# Designing a helical binder for the regulator of CtrA degradation

Target, the regulator of CtrA degradation from Pseudomonadota: MEYLDEDDDENIRDLTLQSFTGSALFQRTFDEGMSLVEETARYLDGPGRDEQRNLPRKTALLYAGESMRVTTRLMQAASWLLVQRAVHEGEMKPEDAASERYRLGSKEICFGGAADEGVETLPKTLQLLLARSDNLYRRIARLDDVLFGEKKAPAGARGALAMLERAFSIQ
Starting binder: MSYEEMIKRLSEQANKHAAIAAKLAKELGEDEAYEAVEKLMEKAVKEFDDEESKKVLKEIKEDK

Backbone model:
């Protein structure tokens, strides 16, 4: 009876991960992520620098904050994708990729929206990168949760503290 | 350029914009924005353990 063993859940996850990372969906997502990383880095290191310099100071502050959000989303997404690809290619063990170290991170900043107002005042390129990075990050967050989600326990004391901080913090 | 190098370039931009955001927030008296940048950099240092991130966080705390 294959469905009665606790080790069967780990085997099913490993087979699901192997099937996913070999899929056209994964490859398209990977290519999208790496293309977006390159595009964002090139923009911020080039035209985006001049655009921010020419913004009113309050808008320039928003630009800097949203650029941090975009870059953090993309670093997290790309690192996650590289880890899963390494597992698929036999360069990393599946159990190592499932460890807390390689889970998708920075959820507080990355799930945060743009400031409640003023995003529409930012350069159009940054607005598009914000939308595209949000879409990618959220898709990977769902994949991470499906593949590696809380099946054993809550996120522990750190996760509980983050929830309490959010409940008592000012936005 | 390797994927790791592309991600490193992005990390450099993140650190640069954190420093810019902190400076502008302080100049504008935006205390909540300043604290938000500091908190984000504290998490970035924990998650990435990057020397440039540590340098930026140190400067943010010293200007506080």
């Amino acid at each position: 009876m294959e469905y009665l063993d606790e080790d069967d859940d780990e085997n099913i996850r490993d087979l699901t991960l192997q099937s996913f990372t070999g899929s056209a969906l994964f490859q398209r997502t990977f290519d999208e992520g790496m293309s977006l990383v390159e595009e964002t880095a090139r923009y911020l290191d080039g035209p985006g620098r001049d655009e921010q310099r020419n913004l009113p100071r309050k808008t320039a502050l928003l630009y800097a904050g949203e650029s941090m959000r975009v870059t953090t989303r993309l670093m997290q997404a790309a690192s996650w994708l590289l880890v899963q690809r390494a597992v698929h290619e036999g360069e990393m063990k599946p159990e190592d990729a499932a460890s807390e170290r390689y889970r998708l991170g920075s959820k507080e900043i990355c799930f945060g929206g743009a400031a409640d107002e003023g995003v529409e005042t930012l350069p159009k390129t940054l607005q598009l990168l914000l939308a595209r990075s949000d879409n990618l990050y959220r898709r990977i967050a769902r994949l991470d949760d499906v593949l590696f989600g809380e099946k054993k326990a809550p996120a522990g004391a750190r996760g509980a503290l983050a929830m309490l901080e959010r409940a008592f913090s000012i936005q | 350029m390797s994927y790791e190098e592309m991600i490193k370039r992005l990390s450099e931009q993140a650190n640069k914009h954190a420093a810019i955001a902190a400076k502008l927030a302080k100049e504008l008296g935006e205390d909540e924005a300043y604290e938000a940048v500091e908190k984000l950099m504290e998490k970035a240092v924990k998650e990435f353990d990057d020397e440039e991130s540590k340098k930026v966080l140190k400067e943010i705390k010293e200007d506080k």

All structures and binding outcomes described here are outputs of a structure prediction model; none was measured in a laboratory.

## Helix 1 and its neighbours, around D45 and M68

Problem 1: In the starting binder, R9 forms a salt bridge with target D45, L10 packs on V37, T40, A41, L74 and M75, Q13 touches L44 and H-bonds to D45, and A18 meets M68. What does R9H + L10F + Q13L + A18G do?

Solution: Trial 1 is predicted to impair binding severely, so the incumbent stays. H9 keeps an H-bond to D45, but F10 loses M75 while gaining T71, L13 reaches only A41, and G18 hardly meets M68. One likely factor is that the bulkier F10 ring suits leucine's place less well.

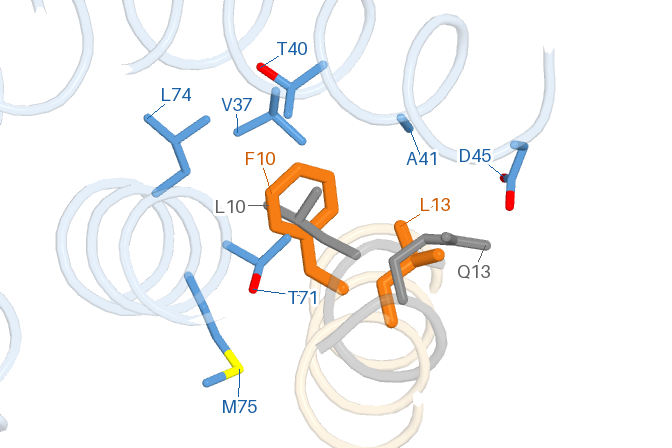
Binder substitutions L10F and Q13L near target V37, D45 and M75, with old side chains gray, new ones orange and target residues blue. Only one of the repeated predictions is pictured each time, with dashes for its possible hydrogen bonds; the text counts only contacts that most of the models share.

Problem 2: Binder A21 lies lightly against L61, A64, G65 and M68, L40 in helix 2 packs on M68 and I109, and K39 has no steady target contact. How does A21E + K39A + L40E fare?

Solution: There is a large predicted loss, and the incumbent is kept. The binder shifts. E21 finds a salt bridge with R69 but sits close to like-charged E66, while E40 has no steady contact. A charged side chain probably suits the nonpolar M68 poorly.

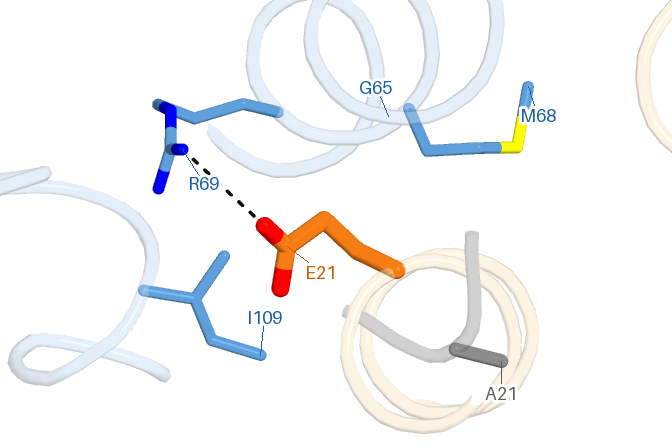
Binder substitution A21E near target G65, M68, R69 and I109, with the old binder laid onto the new pose.

Problem 3: M6 rests on target E38, I7 on A78 and F48 on M75; binder E32 touches nothing steadily. What follows from M6K + I7T + E32L + F48M?

Solution: The modelled interaction gets much weaker, and the incumbent stands. The model finds no placement worth trusting, so there are no new contacts to interpret. T7, more polar than isoleucine, may be a poor partner for A78, but the four substitutions are not separated.

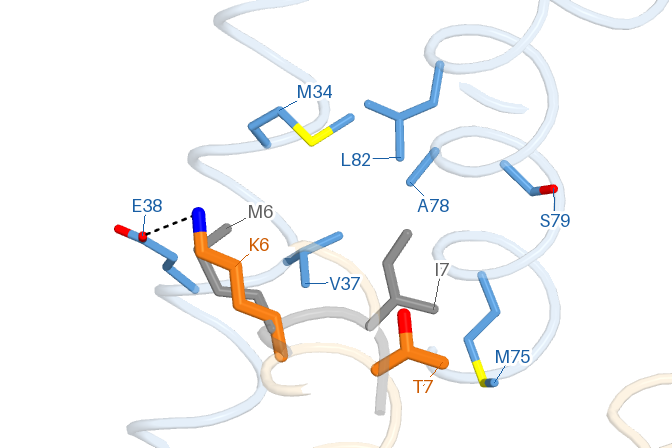
Binder substitutions M6K and I7T near target M34, E38, M75 and A78.

Problem 4: R9 still pairs with D45, and S11 only grazes M75. Can the incumbent absorb R9M + S11D?

Solution: Predicted affinity decreases sharply; the substitutions are dropped. The binder shifts, M9 lands on I109, and D11 makes only faint contact with M68 and T72. I20 loses A64 and L28 loses L61. Uncharged M9 cannot form a salt bridge with D45, which may contribute.

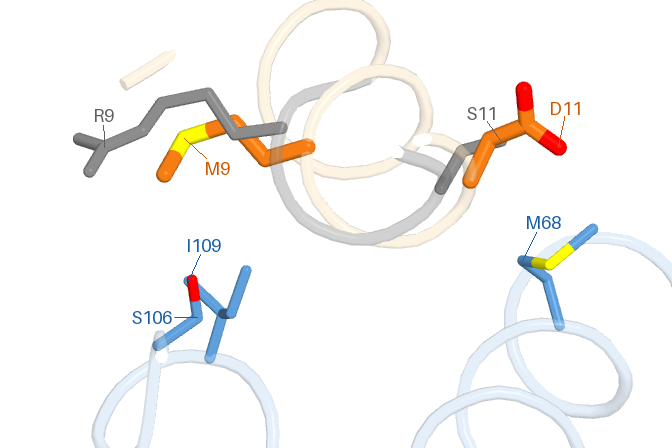
Binder substitutions R9M and S11D near target M68, S106 and I109, with the old binder laid onto the new pose.

Problem 5: Now R9, the salt-bridge partner of D45, and L10, packed among V37, T40, A41, L74 and M75, change together as R9E + L10V. What is the effect?

Solution: Trial 5 brings another large predicted loss, and the incumbent remains. The binder takes a different pose: E9 packs on I109, V10 packs on M68 and I109, and V10's backbone H-bonds to T72. E9 carries the same charge as D45, so repulsion may disfavor the original placement.

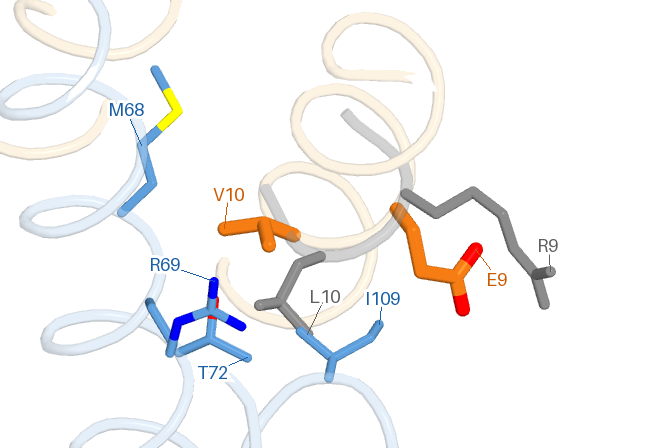
Binder substitutions L10V and R9E near target M68, R69, T72 and I109, with the old binder laid onto the new pose.

Problem 6: Q13 touches L44 and H-bonds to D45, A21 lies lightly against L61, A64, G65 and M68, and K39 makes no steady contact. What happens with Q13R + A21K + K39M?

Solution: The trial is predicted to impair binding by a wide margin, leaving the incumbent in place. Again the model offers no reliable pose, so no new contacts can be read. K21 is far larger than alanine, and crowding there is a plausible cause, though not an isolated one.

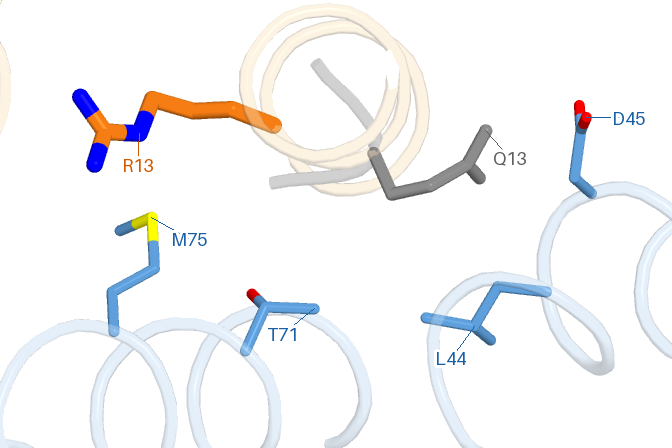
Binder substitution Q13R near target L44, D45, T71 and M75, with the variant laid onto the earlier design's pose.

## The ends of the site, from F30 to I109

Problem 7: Y3, near the start of helix 1, packs on F30, M34 and L82. L40 packs on M68 and I109. What does Y3P + L40Y do?

Solution: This pair is predicted to improve binding and becomes the incumbent. P3 keeps M34 and L82 but gives up F30, while E4 gains L82. Y40 keeps M68 and I109 and adds T72, both by packing and by an H-bond. Tyrosine's mix of aromatic and polar character probably suits this mixed surface.

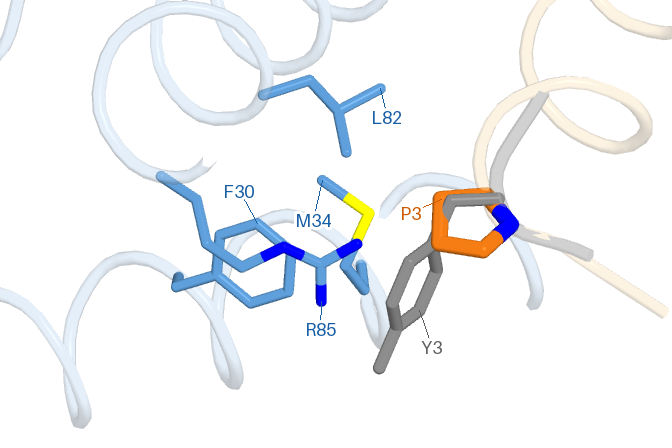
Binder substitution Y3P near target F30, M34, L82 and R85.

Problem 8: I7 packs on M75 and A78; L28 packs on R57, K58 and L61. Are the modest changes I7V + L28M tolerated?

Solution: The modelled interaction gets far weaker, so the incumbent holds. V7 keeps A78 but loses M75, M28 keeps all three partners, and M6 gains M34. Valine is smaller than isoleucine and may reach less, yet these contacts do not explain so large a loss.

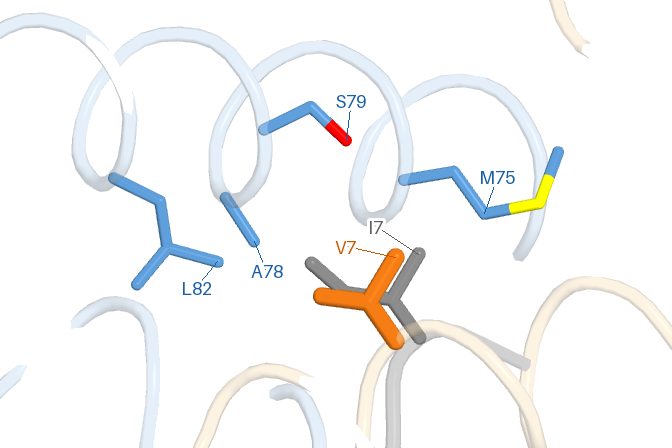
Binder substitution I7V near target M75, A78, S79 and L82.

Problem 9: Q13 touches L44 and H-bonds to D45, H17 packs on Y63, A64 and S67, E30 packs on L61, and K43 forms a salt bridge with E108. How does Q13E + H17Q + E30D + K43N score?

Solution: Predicted affinity increases, and all four substitutions are carried forward. Q17 keeps its packing and adds an H-bond to Q52; N43 exchanges the salt bridge for an H-bond to S106 and packing on I109. E13 sits near like-charged D45, and D30 barely meets L61. Q17's added polar contact may help, but no single change can be credited.

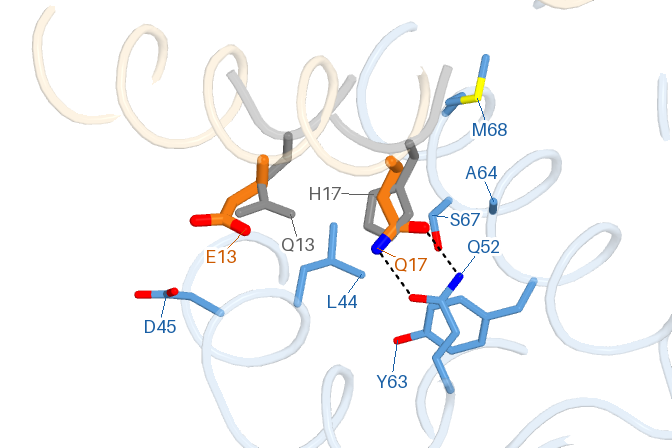
Binder substitutions H17Q and Q13E near target D45, Q52, Y63, A64 and S67.

## The D45 corner and the M75 patch

Problem 10: L10 now packs on V37, T40, A41, T71, L74 and M75, E13 lies against L44 and D45, and A25 touches L61. What does L10V + E13Q + A25S change?

Solution: Predicted binding is essentially unchanged, and the incumbent stays. V10 loses T40 and L74, Q13 H-bonds to D45, and S25 keeps L61. N43 loses both S106 and I109. Removing the like charge beside D45 may offset the smaller reach of valine.

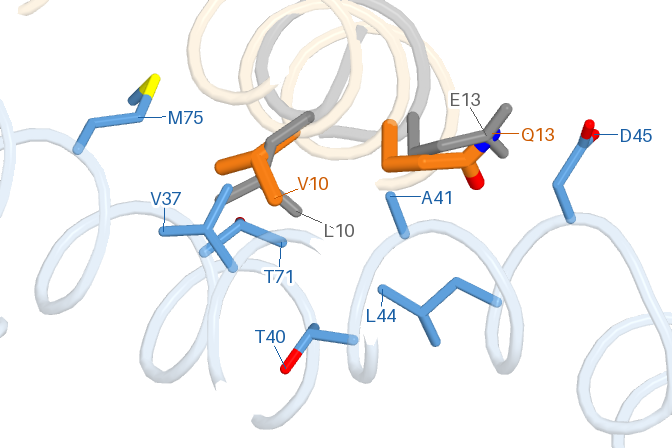
Binder substitutions L10V and E13Q near target V37, T40, L44, D45 and M75.

Problem 11: M6 packs on M34 and E38, while R9 packs on A41 and forms a salt bridge with D45. What is the result of M6L + R9Y?

Solution: The prediction barely moves, so the incumbent is retained. L6 keeps both partners. Y9 packs on A41 and D45 and replaces the salt bridge with an H-bond, while Y40 loses I109. Tyrosine's polar group plausibly preserves enough of the link to D45.

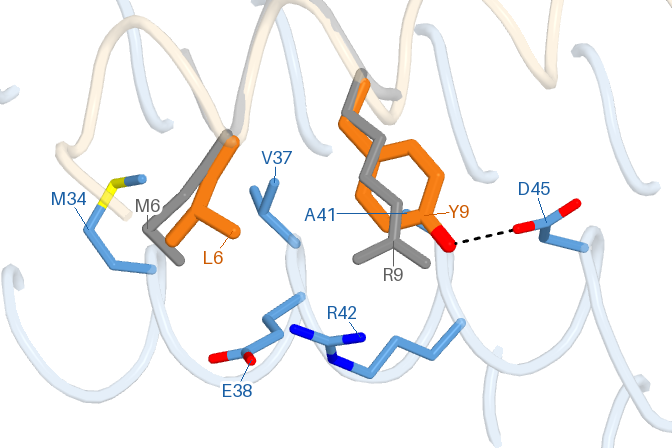
Binder substitutions R9Y and M6L near target M34, E38, A41 and D45.

Problem 12: In helix 2, A44 has no steady contact and E47 H-bonds to Q76; D50, in a loop, also touches nothing steadily. What comes of A44I + E47D + D50Y?

Solution: A predicted gain follows, and the trio joins the incumbent. I44 packs on T72 and M75, D47 H-bonds to Q76 and S106, and Y50 just brushes M75. R9 loses its salt bridge with D45. The larger nonpolar I44 probably suits M75, though the three changes are not tested apart.

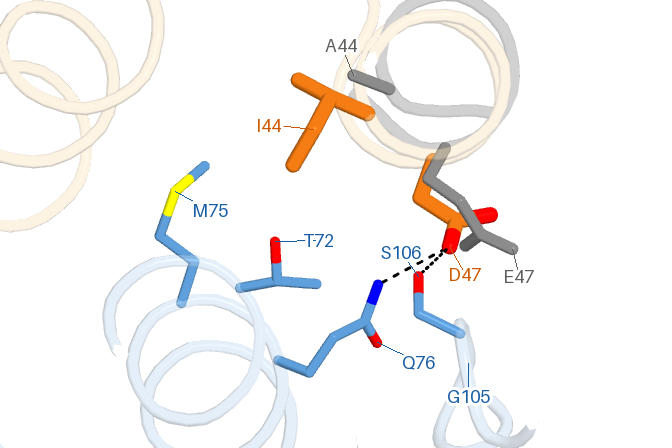
Binder substitutions E47D and A44I near target T72, M75, Q76 and S106.

Problem 13: R9 now packs on A41 alone, L10 covers V37, T40, A41, T71, L74 and M75, A21 lightly meets L61, A64 and M68, and N43 packs on I109. What does R9N + L10F + A21L + N43V do?

Solution: Trial 13 shows a large predicted loss and leaves the incumbent as it is. N9 touches nothing steadily, F10 loses M75, L21 packs on L61 and A64, and V43 touches S106 and I109. Q17 loses Y63 and A25 loses L61. The bulkier L21 may be crowding its neighbours.

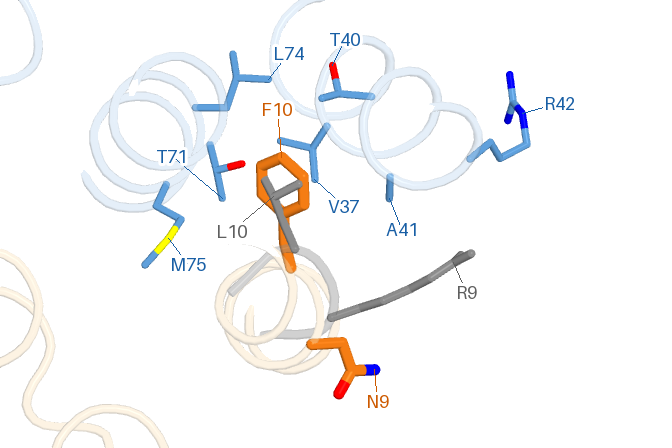
Binder substitutions L10F and R9N near target V37, A41, R42, L74 and M75.

## The T71 to M75 strip and its surroundings

Problem 14: A14 packs on T71, I20 on Q52, A25 on L61, and I44 on T72 and M75. What is the effect of A14V + I20V + A25L + I44V?

Solution: Binding is predicted to be plainly worse, and the incumbent stands. V14 and L25 keep their partners, but V20 makes only faint contact with Q52 and A64, and V44 has no steady contact. Valine, smaller than isoleucine, may reach T72 and M75 less well.

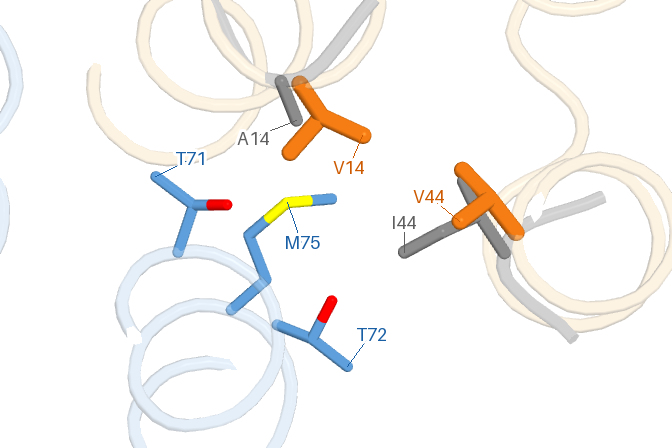
Binder substitutions A14V and I44V near target T71, T72 and M75.

Problem 15: M6 packs on target M34 and E38. The binder's own E38 and S53 have no steady target contacts. What happens with M6L + E38I + S53T?

Solution: The forecast is level with the incumbent, which is kept. L6 holds the same two partners, and I38 and T53 still touch nothing steadily. A25 loses L61, and Y40 loses its H-bond to T71. With two substitutions away from the target and one nonpolar swap, a small effect is unsurprising.

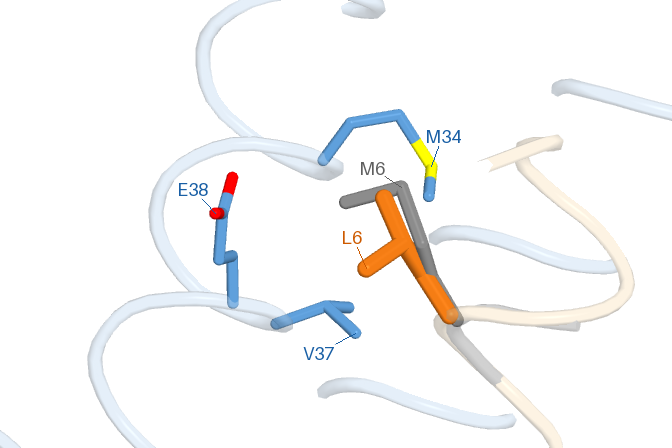
Binder substitution M6L near target M34, V37 and E38.

Problem 16: I7 packs on M75 and A78, E13 on A41, L44 and D45, N43 on I109, and I44 on T72 and M75. How does I7L + E13Q + N43K + I44A compare?

Solution: The modelled interaction gets weaker, so the substitutions are set aside. L7 keeps its partners and Q13 H-bonds to D45, but K43 only grazes S106 and A44 loses its contacts. P3 also loses F30. Alanine is probably too small to replace I44 against T72 and M75.

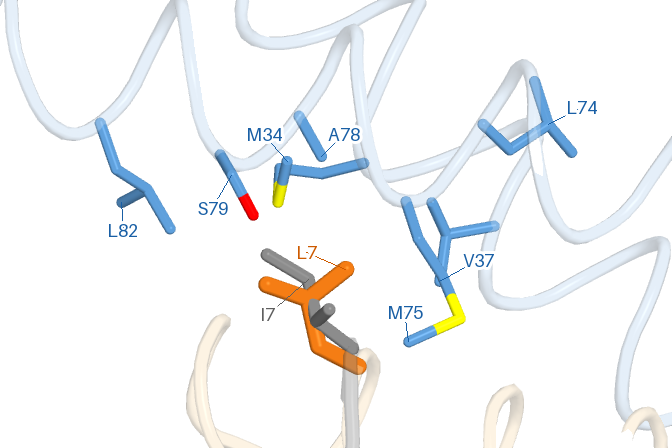
Binder substitution I7L near target M34, M75, A78 and L82.

Problem 17: E13 packs on A41, L44 and D45, L24 on R57, A60 and L61, and A33 grazes L61. Y40 packs on M68 and I109, while its side chain H-bonds to T71, T72 and the backbone of M68. What does E13D + L24Y + A33F + Y40S do?

Solution: Predicted affinity decreases greatly, and the incumbent remains. No dependable pose emerges, so the new contacts are unknown. S40 is much smaller than tyrosine and may leave M68 and I109 uncovered, but any of the four could matter.

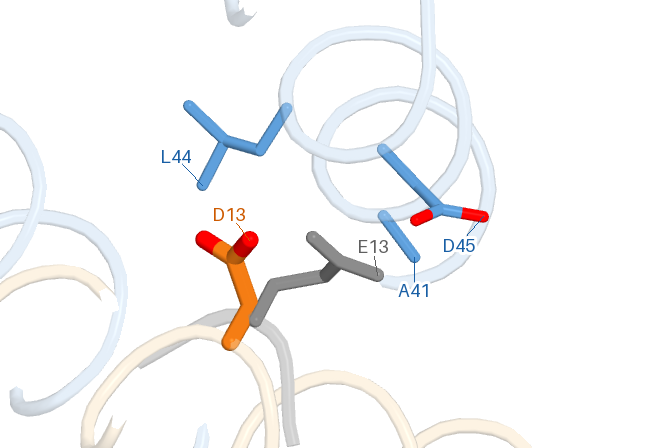
Binder substitution E13D near target A41, L44 and D45.

Problem 18: M6 packs on M34 and E38, K16 forms a salt bridge with D45, Y40 packs on M68 and I109 and H-bonds as before, and I44 packs on T72 and M75. What does M6F + K16Y + Y40N + I44V do?

Solution: Trial 18 is a near tie in predicted binding, and the incumbent is not replaced. F6 trades M34 for V37, Y16 packs on R49, N40 keeps M68, I109 and the H-bond to T72, and V44 touches T72 and M75 only lightly. R9 regains its salt bridge with D45, which may compensate for the one K16 gives up.

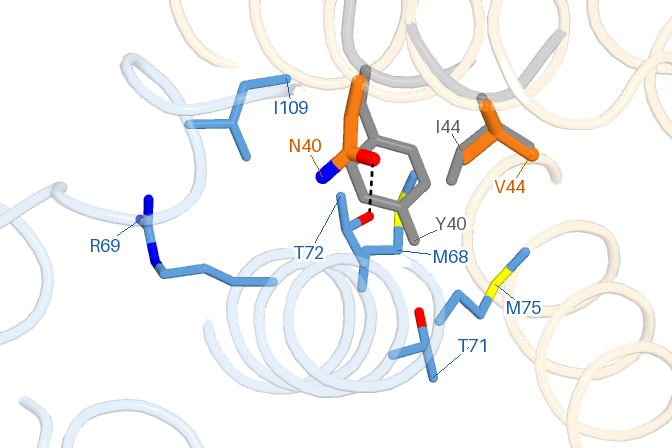
Binder substitutions Y40N and I44V near target M68, T71, T72, M75 and I109.

The overall best is therefore the design from trial 12, carrying Y3P + L40Y + Q13E + H17Q + E30D + K43N + A44I + E47D + D50Y. Its predicted binding is far better than that of the starting design.

Final binder: MSPEEMIKRLSEEANKQAAIAAKLAKELGDDEAYEAVEKYMENIVKDFDYEESKKVLKEIKEDK

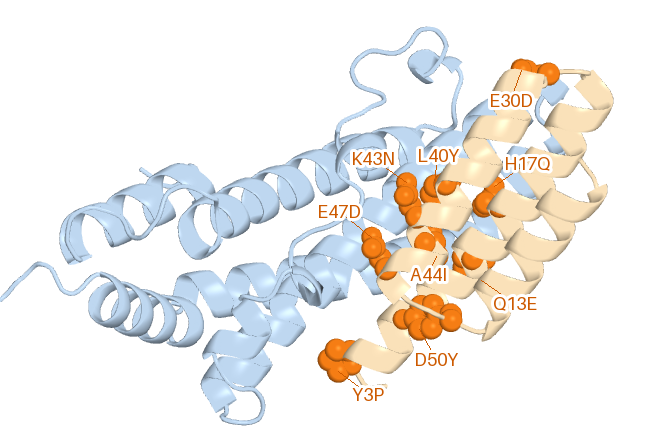
The whole final complex, with the target pale blue, the binder pale orange and the side chains that differ from the start shown as orange spheres.

## What this target wants from a binder

The predictions favor a nonpolar stripe along helix 1. Position 10 sits amid V37, A41, L74 and M75 and favors leucine; valine is tolerated in one combination, while both phenylalanine trials lose heavily. Isoleucine is the safest choice at 7, since threonine, valine and leucine all appear in losing combinations. Position 6 accepts methionine, leucine or phenylalanine. Position 21 is best kept small: glutamate, lysine and leucine all accompany large losses.

In helix 2, position 40 needs to cover M68 and I109 and favors tyrosine, with its added H-bonds. Asparagine also holds up in one combination, whereas glutamate and serine accompany large losses. Isoleucine at 44 suits T72 and M75; alanine accompanies a loss, and valine gives mixed results.

Near D45, a positive or polar residue at 9 is reasonable, but the salt bridge is not essential, because the best design lacks it at that position. Glutamate at 13 belongs to the best design, though glutamine may serve as well. Polar residues at 17 and 47 can H-bond to Q52, Q76 and S106.

The main things to avoid are charge against M68, extra bulk at 21 and lost reach toward M75. Most substitutions were tried in groups, so these remain predicted tendencies rather than isolated effects.